Antibody mutations against a Dyella nuclear transport factor 2 family protein

Target, a nuclear transport factor 2 family protein from Dyella: MNIDLEAGLHPTVHRAISALQGGDKLAWLTCFTAAAKLFDNGKRGNFHQFSRDSVGVMHFIAIEHIDSDGRGLRGWLHLDHREEVIAYFKFRVDSTEMCSRLDVARLEGAQHLSLQDDR

Starting antibody Fv: VH: EVQLVQSGAEVKKPGSSVKVSCKASGGSTILIIISWVRQAPGQGLEWMGAIIPDFGSANYAQKFQGRVTITADESTSTAYMELSSLRSEDTAVYYCARVTKENFAAQYWGQGTLVTVSS VL: NFMLTQPHSVSESPGKTVTISCTRSSGSFGSSPAQWYQQRPGSAPTTVIYENSKRPSGVPDRFSGSIDSSSNSASLTISGLKTEDEADYYCQSFDRSTTSVIFGGGTKLTVL

Predicted structure:
């Protein structure tokens, strides 16, 4: 399912989300610095493992909000096993236009939950 | 230090396929990202594609899409490039390289494999 | 994909300094840095500059790299030229929009 990734996302974030949507792991990886960090609902995760396991599996099926700086988005995220959740992705883009950090969170009502299977 | 050792020269007929191997040895044998580059006689370097072996994900230059397949076997620290439907224009030295994640900058080059396509 | 354009050949005398240019048709080297490779006849390429200006271990400091945003170009500069520097030199950058590696056409350096 293609999502219209309109103007509003920072160009690097737009490339990253396009790679996620297309399952393109190489394109995804090249949006991030070598030392990129992942945080899952505030807890330090493994960015390499997230990239390997999530790209080609997870994708947004609807985007509800894009942050004013274009570096964060909230929407309905398809997970493995037909699970769909409201999720928030926040990217930190450095001065080289590369992402140095990704924060992900599942939102359930006003609560944040881990995106990992065993939360 | 790390060496990339490629399989030996091959002579092929038009319409056939060739599979070149590239094995990391002599240090860290983690492949990271393996890029394939060819050079026809008297010509410059031409990128063919690359693979992230840990992800099993490959990307190809548009010119070779549909004819090239790049694979890897982490258990043997070996990457492979297979080019099908060979033509005389495919006569070239084929190089593998271990490249950086951000910029695909070559860190190590294989010694090259001459593939000659003639009737 | 953008293009990288290099002069076909350059020459200079031993002990002198030569600069090889690499002009980019679109985008910038600030976000997609230049790499430079040396290839002697009959040999595989070797990396002499990466990330615009960095030298791999073992590459002499007489090799240097720079970029110029006004001309959208990268340059490889070799000072104190030696006959062993006679080789083909390729610039390379990465096109993030197509996830593709782009090479320049190569420059033959002759040391006279």
């Amino acid at each position: 399912m293609n999502i219209d990734l309109e103007a509003g996302l920072h160009p690097t974030v737009h490339r990253a989300i396009s790679a996620l949507q297309g399952g393109d792991k190489l394109a995804w990886l090249t949006c991030f610095t070598a030392a990129a960090k992942l945080f899952d609902n505030g807890k330090r995760g493994n960015f390499h493992q997230f990239s390997r396991d999530s790209v080609g599996v997870m994708h947004f099926i609807a985007i509800e909000h894009i942050d004013s700086d274009g570096r964060g988005l909230r929407g309905w995220l398809h997970l493995d096993h037909r699970e769909e959740v409201i999720a928030y992705f926040k990217f930190r883009v450095d001065s080289t236009e590369m992402c140095s950090r990704l924060d992900v969170a599942r939102l359930e009502g006003a609560q944040h939950l881990s995106l990992q299977d065993d939360r | 230090e790390v060496q990339l050792v490629q399989s030996g020269a091959e002579v092929k007929k038009p319409g056939s396929s060739v599979k070149v191997s590239c094995k990391a040895s002599g240090g860290s044998t983690i492949l990271i990202i393996i890029s394939w580059v060819r050079q026809a006689p008297g010509q410059g370097l031409e990128w063919m594609g690359a693979i992230i072996p840990d992800f099993g994900s490959a990307n190809y230059a548009q010119k070779f899409q549909g004819r090239v397949t790049i694979t890897a076997d982490e258990s043997t620290s070996t990457a492979y490039m297979e080019l099908s439907s060979l033509r005389s224009e495919d006569t070239a030295v084929y190089y593998c390289a271990r490249v950086t994640k951000e910029n695909f900058a070559a860190q190590y080059w294989g010694q090259g494999t001459l593939v000659t396509v003639s009737s | 994909n953008f293009m990288l354009t290099q002069p076909h050949s350059v020459s200079e005398s031993p002990g002198k300094t030569v600069t090889i240019s690499c002009t980019r048709s679109s985008g910038s080297f600030g976000s997609s840095p230049a790499q430079w490779y040396q290839q002697r006849p009959g040999s595989a390429p070797t990396t002499v500059i990466y990330e615009n200006s960095k030298r791999p271990s073992g590459v002499p400091d007489r090799f240097s790299g720079s970029i110029d945003s006004s001309s959208n170009s990268a340059s490889l500069t070799i000072s104190g030229l030696k006959t062993e520097d006679e080789a083909d030199y390729y610039c390379q950058s990465f096109d993030r929009s197509t996830t593709s590696v782009i090479f320049g056409g190569g420059t033959k350096l002759t040391v006279l």

The target site is largely helical, comprising Arg15, Lys25, Leu26, Ala27, Leu29, Thr30, His48, Ser51 and Arg52. Loops add Asp24, Phe32, Thr33, Ala34 and Thr96, and a strand adds Glu97 and Met98. Antibody residues are labelled heavy-chain or light-chain and numbered sequentially along each chain. All structures and outcomes here are a model's predictions, plausible but untested by experiment.

1. Q: Heavy-chain Ile52, in CDR-H2, rests against target Leu26. What does I52E do?
A: The antibody is far less likely to bind, by the model, and the starting design remains the current lead. The variant cannot be placed reliably on the target, probably because a charged carboxylate is costly to bury against leucine.

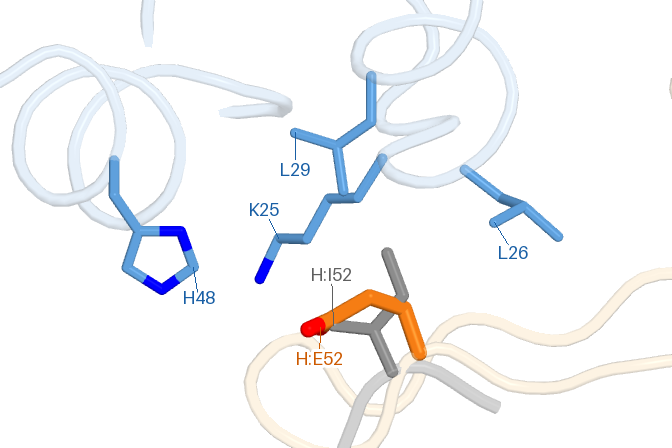
Heavy-chain I52E, with the old side chain gray, the new one orange, and target Lys25, Leu26, Leu29 and His48 blue. Only one of the repeated predictions is pictured each time, with dashes for its possible hydrogen bonds; only those that persist from model to model count as bonds in the text.

2. Q: In CDR-H3, heavy-chain Phe104 contacts target Leu26 and Thr30. How does F104M fare?
A: It brings a large predicted gain and becomes the current lead. Methionine keeps the Leu26 contact and gives up Thr30, while light-chain Thr99 now reaches target Ala27. A flexible hydrophobic chain may fit around Leu26 more easily than a rigid ring.

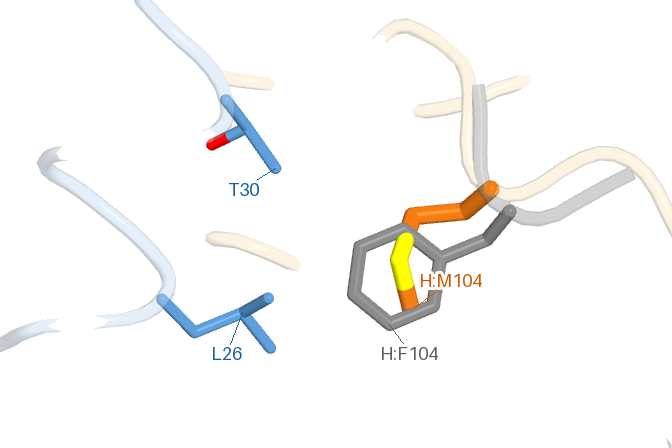
Heavy-chain F104M with target Leu26 and Thr30.

3. Q: Heavy-chain Lys101, in CDR-H3, touches target Ala34 and hydrogen-bonds to its backbone. What follows from K101H?
A: The mutation is expected to help and is carried forward. Histidine lies against target Leu29 and Ala34 and bonds to the backbone of Leu29 and Phe32. Its compact polar ring seems to suit this exposed backbone, even though heavy-chain Asp54 loses its hydrogen bond to target His48.

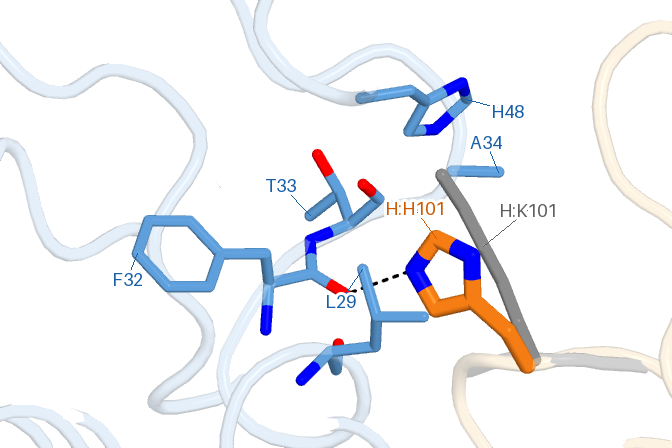
Heavy-chain K101H with target Leu29, Phe32, Thr33, Ala34 and His48.

4. Q: Light-chain Thr99, in CDR-L3, sits against target Leu26 and Ala27. What is the effect of T99I?
A: It is predicted to destabilize the complex, so threonine stays. Isoleucine touches the same residues, and heavy-chain Asp54 regains its bond to target His48. The contacts do not explain the loss, though the position may prefer a small polar side chain.

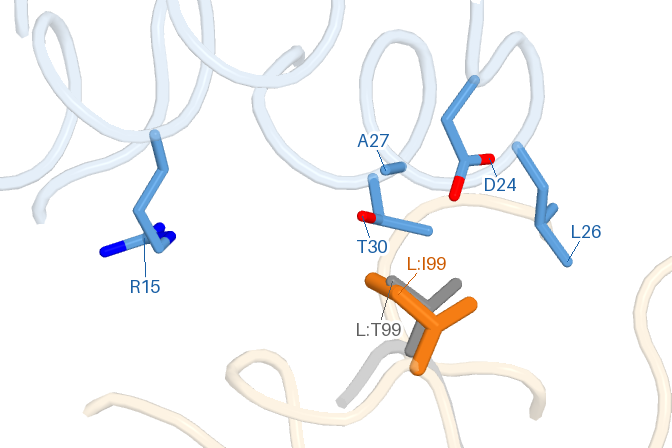
Light-chain T99I with target Arg15, Asp24, Leu26, Ala27 and Thr30.

5. Q: Heavy-chain Asn59, in CDR-H2, hydrogen-bonds to target Asp24 and touches Leu26. How does N59Y compare?
A: The predicted loss is large, and the mutation is dropped. Tyrosine still touches Leu26 but trades the Asp24 bond for bonds to the backbone of target Lys25 and Leu26. Heavy-chain Ser57 leaves Lys25, and heavy-chain Glu102 loses its bond to target Ala34, suggesting that the bulky ring shifts the interface.

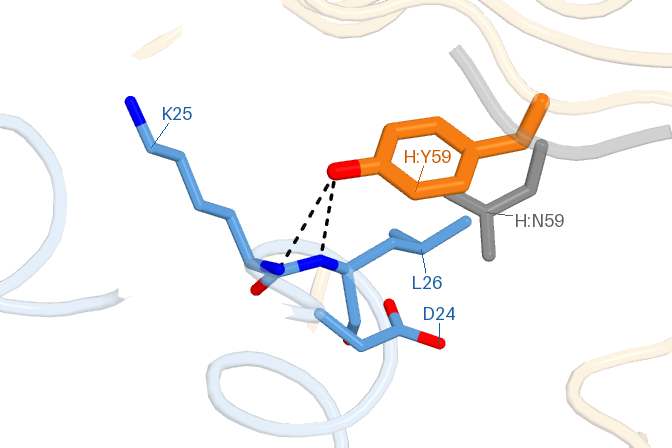
Heavy-chain N59Y with target Asp24, Lys25 and Leu26.

6. Q: Heavy-chain Phe55, in CDR-H2, nestles among target Lys25, Leu29, His48, Ser51 and Arg52. What happens with F55I?
A: It is expected to hurt badly, and phenylalanine is kept. Isoleucine no longer reaches Leu29 or Ser51, and heavy-chain Ile52 parts from target Lys25. Hydrophobic character alone seems insufficient where a broad, flat ring spans the surface.

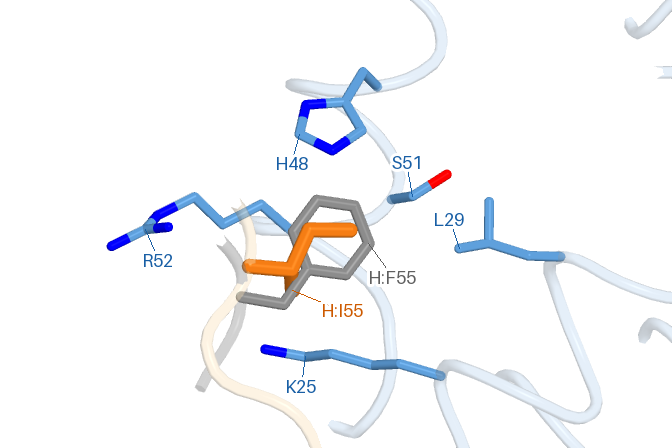
Heavy-chain F55I with target Lys25, Leu29, His48, Ser51 and Arg52.

7. Q: Light-chain Ser97, in CDR-L3, makes no lasting contact with the target. What does S97Y do?
A: The prediction is essentially unchanged, and the current lead stands. Tyrosine only grazes target Arg15, while heavy-chain Asp54 loses its salt bridge to target Arg52. The ring probably remains too exposed to contribute much.

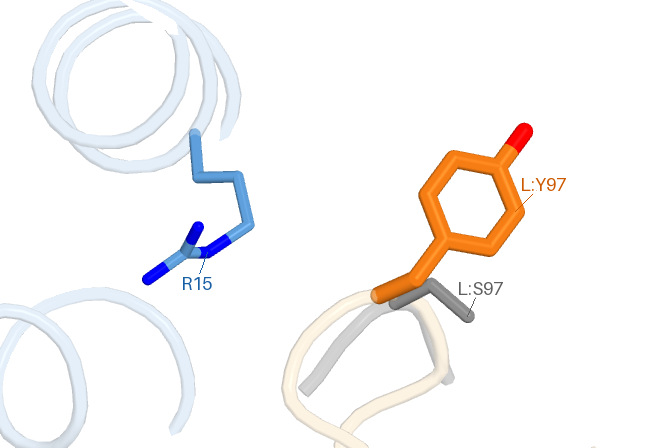
Light-chain S97Y with target Arg15.

8. Q: Heavy-chain Glu102, in CDR-H3, contacts target Thr33, Ala34 and Met98 and hydrogen-bonds to the Ala34 backbone. How does E102V fare?
A: By the model, the variant is about as likely to bind, and it is not adopted. Valine retains Thr33 and Ala34 without the hydrogen bond or the Met98 contact, which suggests that those interactions are dispensable.

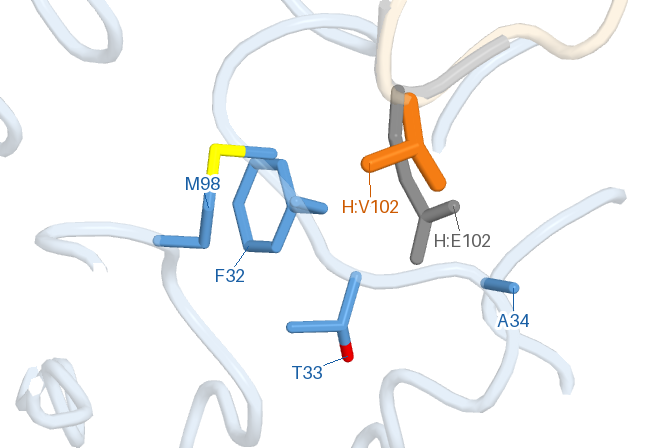
Heavy-chain E102V with target Phe32, Thr33, Ala34 and Met98.

9. Q: Light-chain Phe94, in CDR-L3, leans on target Thr30. What comes of F94S?
A: The result is a predicted loss, leaving the current lead in place. Serine makes no consistent target contact. Uncovering the methyl group of Thr30 probably costs more than is recovered by the returning bond between heavy-chain Asp54 and target His48.

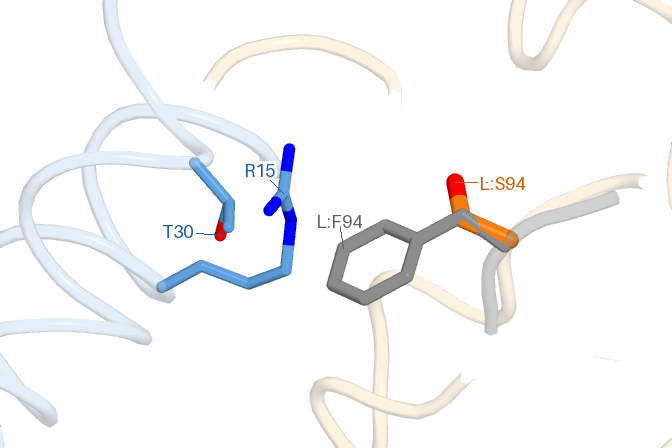
Light-chain F94S with target Arg15 and Thr30.

10. Q: Heavy-chain Asn59 still bonds to target Asp24 and touches Leu26. What is the effect of N59W?
A: It is predicted to destabilize the complex greatly and is set aside. Tryptophan keeps only the Leu26 contact. Heavy-chain Ile52 and Ser57 lose target Lys25, and heavy-chain Met104 loses target Leu26. As with tyrosine, a large ring appears to sacrifice the Asp24 bond and displace other contacts.

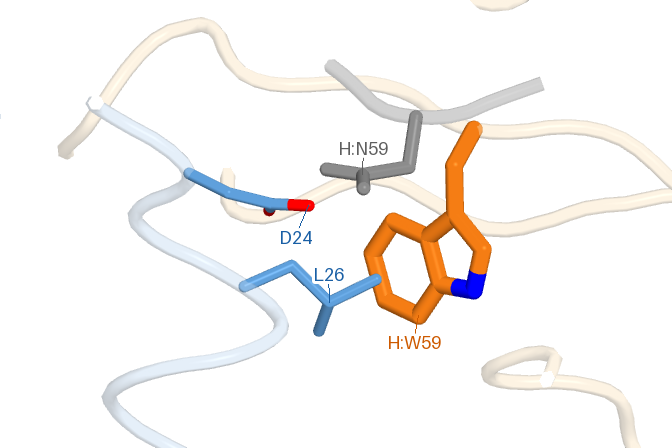
Heavy-chain N59W with target Asp24 and Leu26.

11. Q: Heavy-chain Met104 lies against target Leu26. How does M104D compare?
A: The variant is far less likely to bind, by the model, so methionine stays. No dependable bound arrangement emerges. Aspartate is short and charged, and would presumably have to shed water beside Leu26 with no polar partner to compensate.

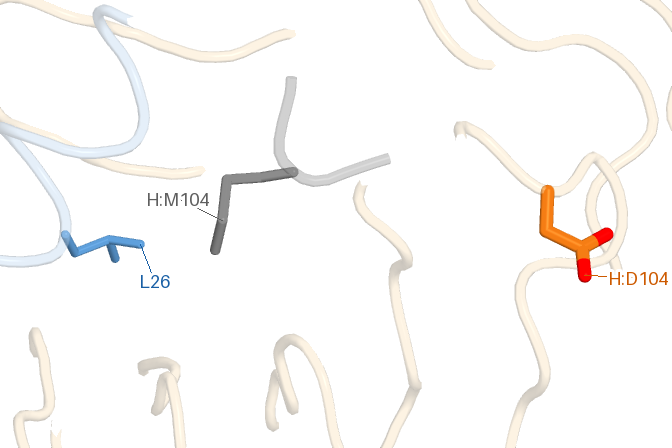
Heavy-chain M104D, overlaid on the earlier design's pose, with target Leu26.

12. Q: Light-chain Thr99 contacts target Leu26 and Ala27. What happens with T99W?
A: The mutation is expected to hurt and is not kept. Tryptophan retains those contacts, reaches target Thr30, and hydrogen-bonds to Thr30 and the Leu26 backbone. However, heavy-chain Met104 loses Leu26, and heavy-chain Asp54 loses its salt bridge to target Arg52. The added bulk may win local contacts at the expense of the heavy chain's fit.

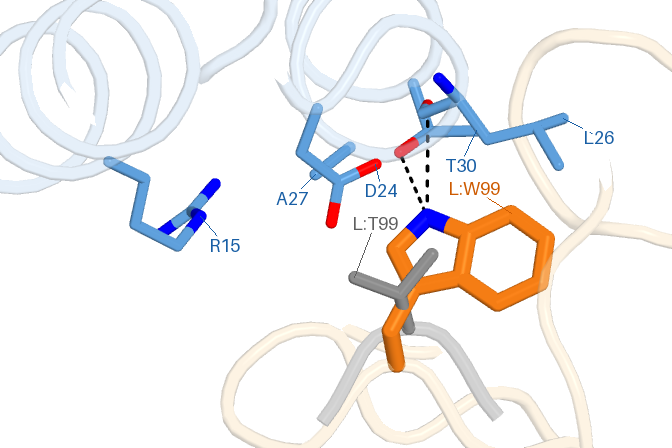
Light-chain T99W with target Arg15, Asp24, Leu26, Ala27 and Thr30.

13. Q: Light-chain Phe94 still rests on target Thr30. What does F94L do?
A: It is predicted to stabilize the complex and joins the current lead. Leucine keeps the Thr30 contact, and heavy-chain Asp54 regains its bond to target His48. Heavy-chain Glu102 gives up its bond to target Ala34 and its contact with Met98. A smaller hydrophobic side chain may cover Thr30 with less crowding.

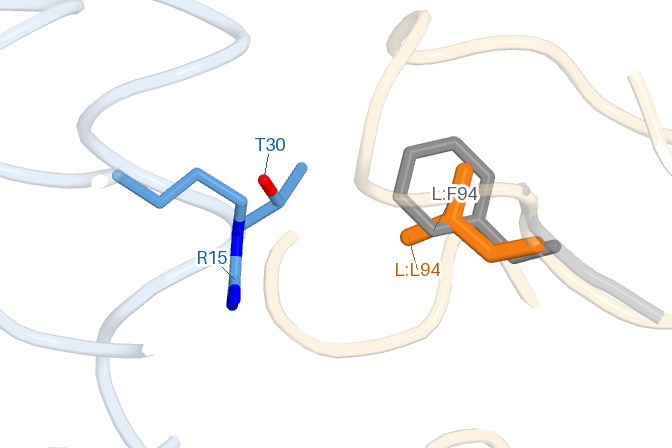
Light-chain F94L with target Arg15 and Thr30.

14. Q: Light-chain Arg96, in CDR-L3, hydrogen-bonds to the backbone of target Thr30 and touches target Met98 and Arg15, close to the latter's positive charge. How does R96G fare?
A: It gives a predicted loss, and arginine is retained. Glycine merely brushes Arg15. Heavy-chain Ile52 gains target Leu29, and heavy-chain Glu102 recovers its bond to target Ala34 and its Met98 contact. Arginine's packing and backbone bond apparently outweigh the charge repulsion, and glycine may also loosen the loop.

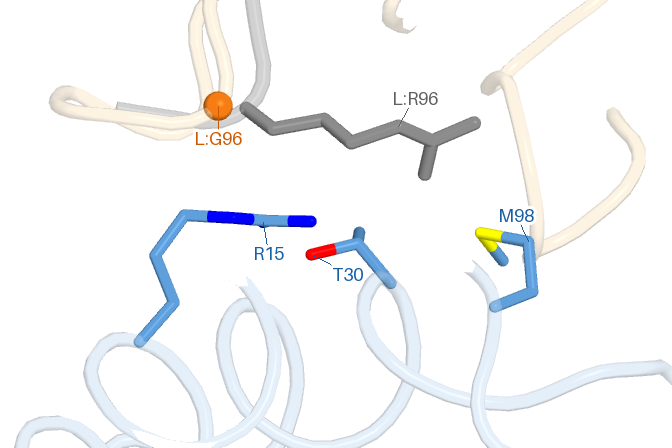
Light-chain R96G with target Arg15, Thr30 and Met98.

15. Q: Light-chain Leu94 now covers target Thr30. What follows from L94H?
A: The model makes binding less likely, so leucine stays. Histidine still touches Thr30, while heavy-chain Ile52 gains target Leu29 and heavy-chain Glu102 gains target Met98. These contacts do not account for the loss, but burying a polar ring here may be unfavorable.

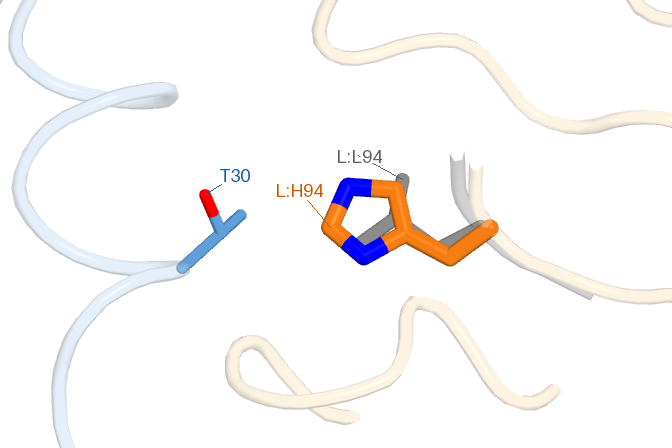
Light-chain L94H with target Thr30.

16. Q: In the current lead, heavy-chain Glu102 lies against target Thr33 and Ala34. What is the effect of E102L?
A: It is expected to hurt, and glutamate remains. Leucine leaves both residues for target Met98, and heavy-chain Asp54 and Phe55 lose their hold on target His48. Since valine kept Thr33 and Ala34 and was tolerated in an earlier lead, fitting that loop probably matters more than charge.

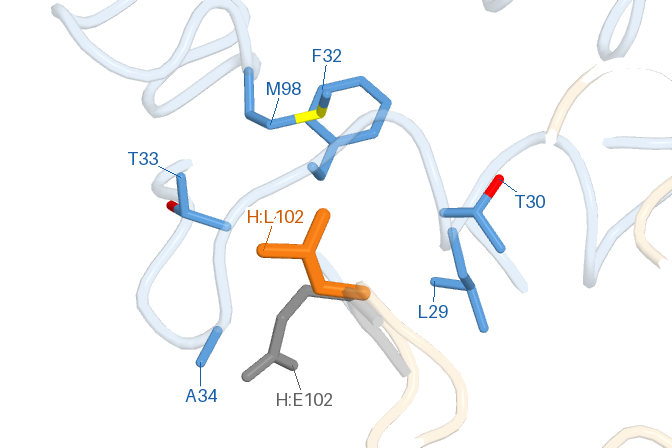
Heavy-chain E102L with target Leu29, Thr30, Phe32, Thr33, Ala34 and Met98.

17. Q: Heavy-chain Phe55 contacts target Lys25, Leu29, His48, Ser51 and Arg52. What comes of F55P?
A: It is predicted to destabilize the complex and is dropped. Proline touches only Lys25. Heavy-chain Asp54 trades its bond to target His48 for packing against Arg52, heavy-chain Met104 gains target Thr30, and light-chain Thr99 loses target Ala27. Losing the ring's reach is the likely cause, though the contacts do not explain why isoleucine's predicted loss is larger.

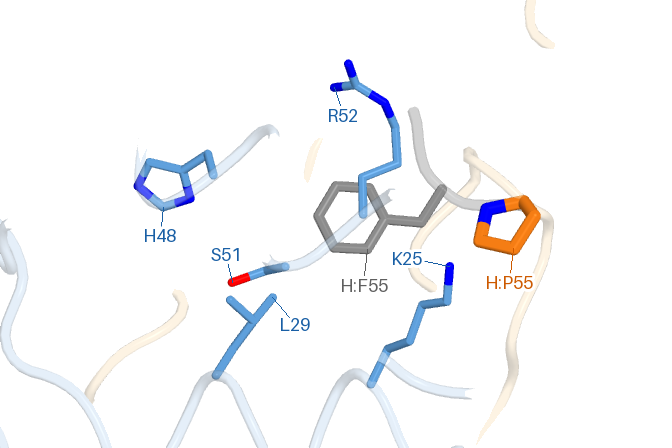
Heavy-chain F55P with target Lys25, Leu29, His48, Ser51 and Arg52.

The best design overall carries heavy-chain F104M and K101H and light-chain F94L. By the model, it is far more likely to bind than the starting design, and its interface is predicted with confidence.

Final sequence: VH: EVQLVQSGAEVKKPGSSVKVSCKASGGSTILIIISWVRQAPGQGLEWMGAIIPDFGSANYAQKFQGRVTITADESTSTAYMELSSLRSEDTAVYYCARVTHENMAAQYWGQGTLVTVSS VL: NFMLTQPHSVSESPGKTVTISCTRSSGSFGSSPAQWYQQRPGSAPTTVIYENSKRPSGVPDRFSGSIDSSSNSASLTISGLKTEDEADYYCQSLDRSTTSVIFGGGTKLTVL

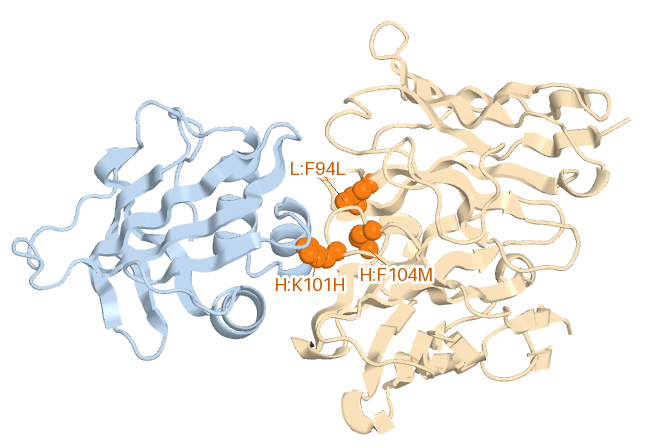
The whole final complex, with the target pale blue, the antibody pale orange, and side chains that differ from the start as orange spheres.

The predictions favor a well-fitted hydrophobic surface over target Leu26 and Thr30: isoleucine at heavy-chain 52, methionine at heavy-chain 104 and leucine at light-chain 94. Phenylalanine does less well at the last two positions, but is preferred at heavy-chain 55, where it spans the surface from target Lys25 to Arg52.

Around that core, they favor polar residues with specific partners. Heavy-chain Asn59 bonds to target Asp24, heavy-chain His101 to the backbone of target Phe32 and Thr33 in the final design, and light-chain Arg96 to the backbone of target Thr30. A small threonine suits light-chain 99, and either glutamate or valine at heavy-chain 102 can lie against target Thr33 and Ala34.

The predictions argue against acidic residues at heavy-chain 52 and 104, large rings at heavy-chain 59, leucine at heavy-chain 102, polar residues at light-chain 94, glycine at light-chain 96 and extra bulk at light-chain 99. They favor side chains that fit their patch while leaving the core in place, since added contacts alone do not ensure a predicted gain.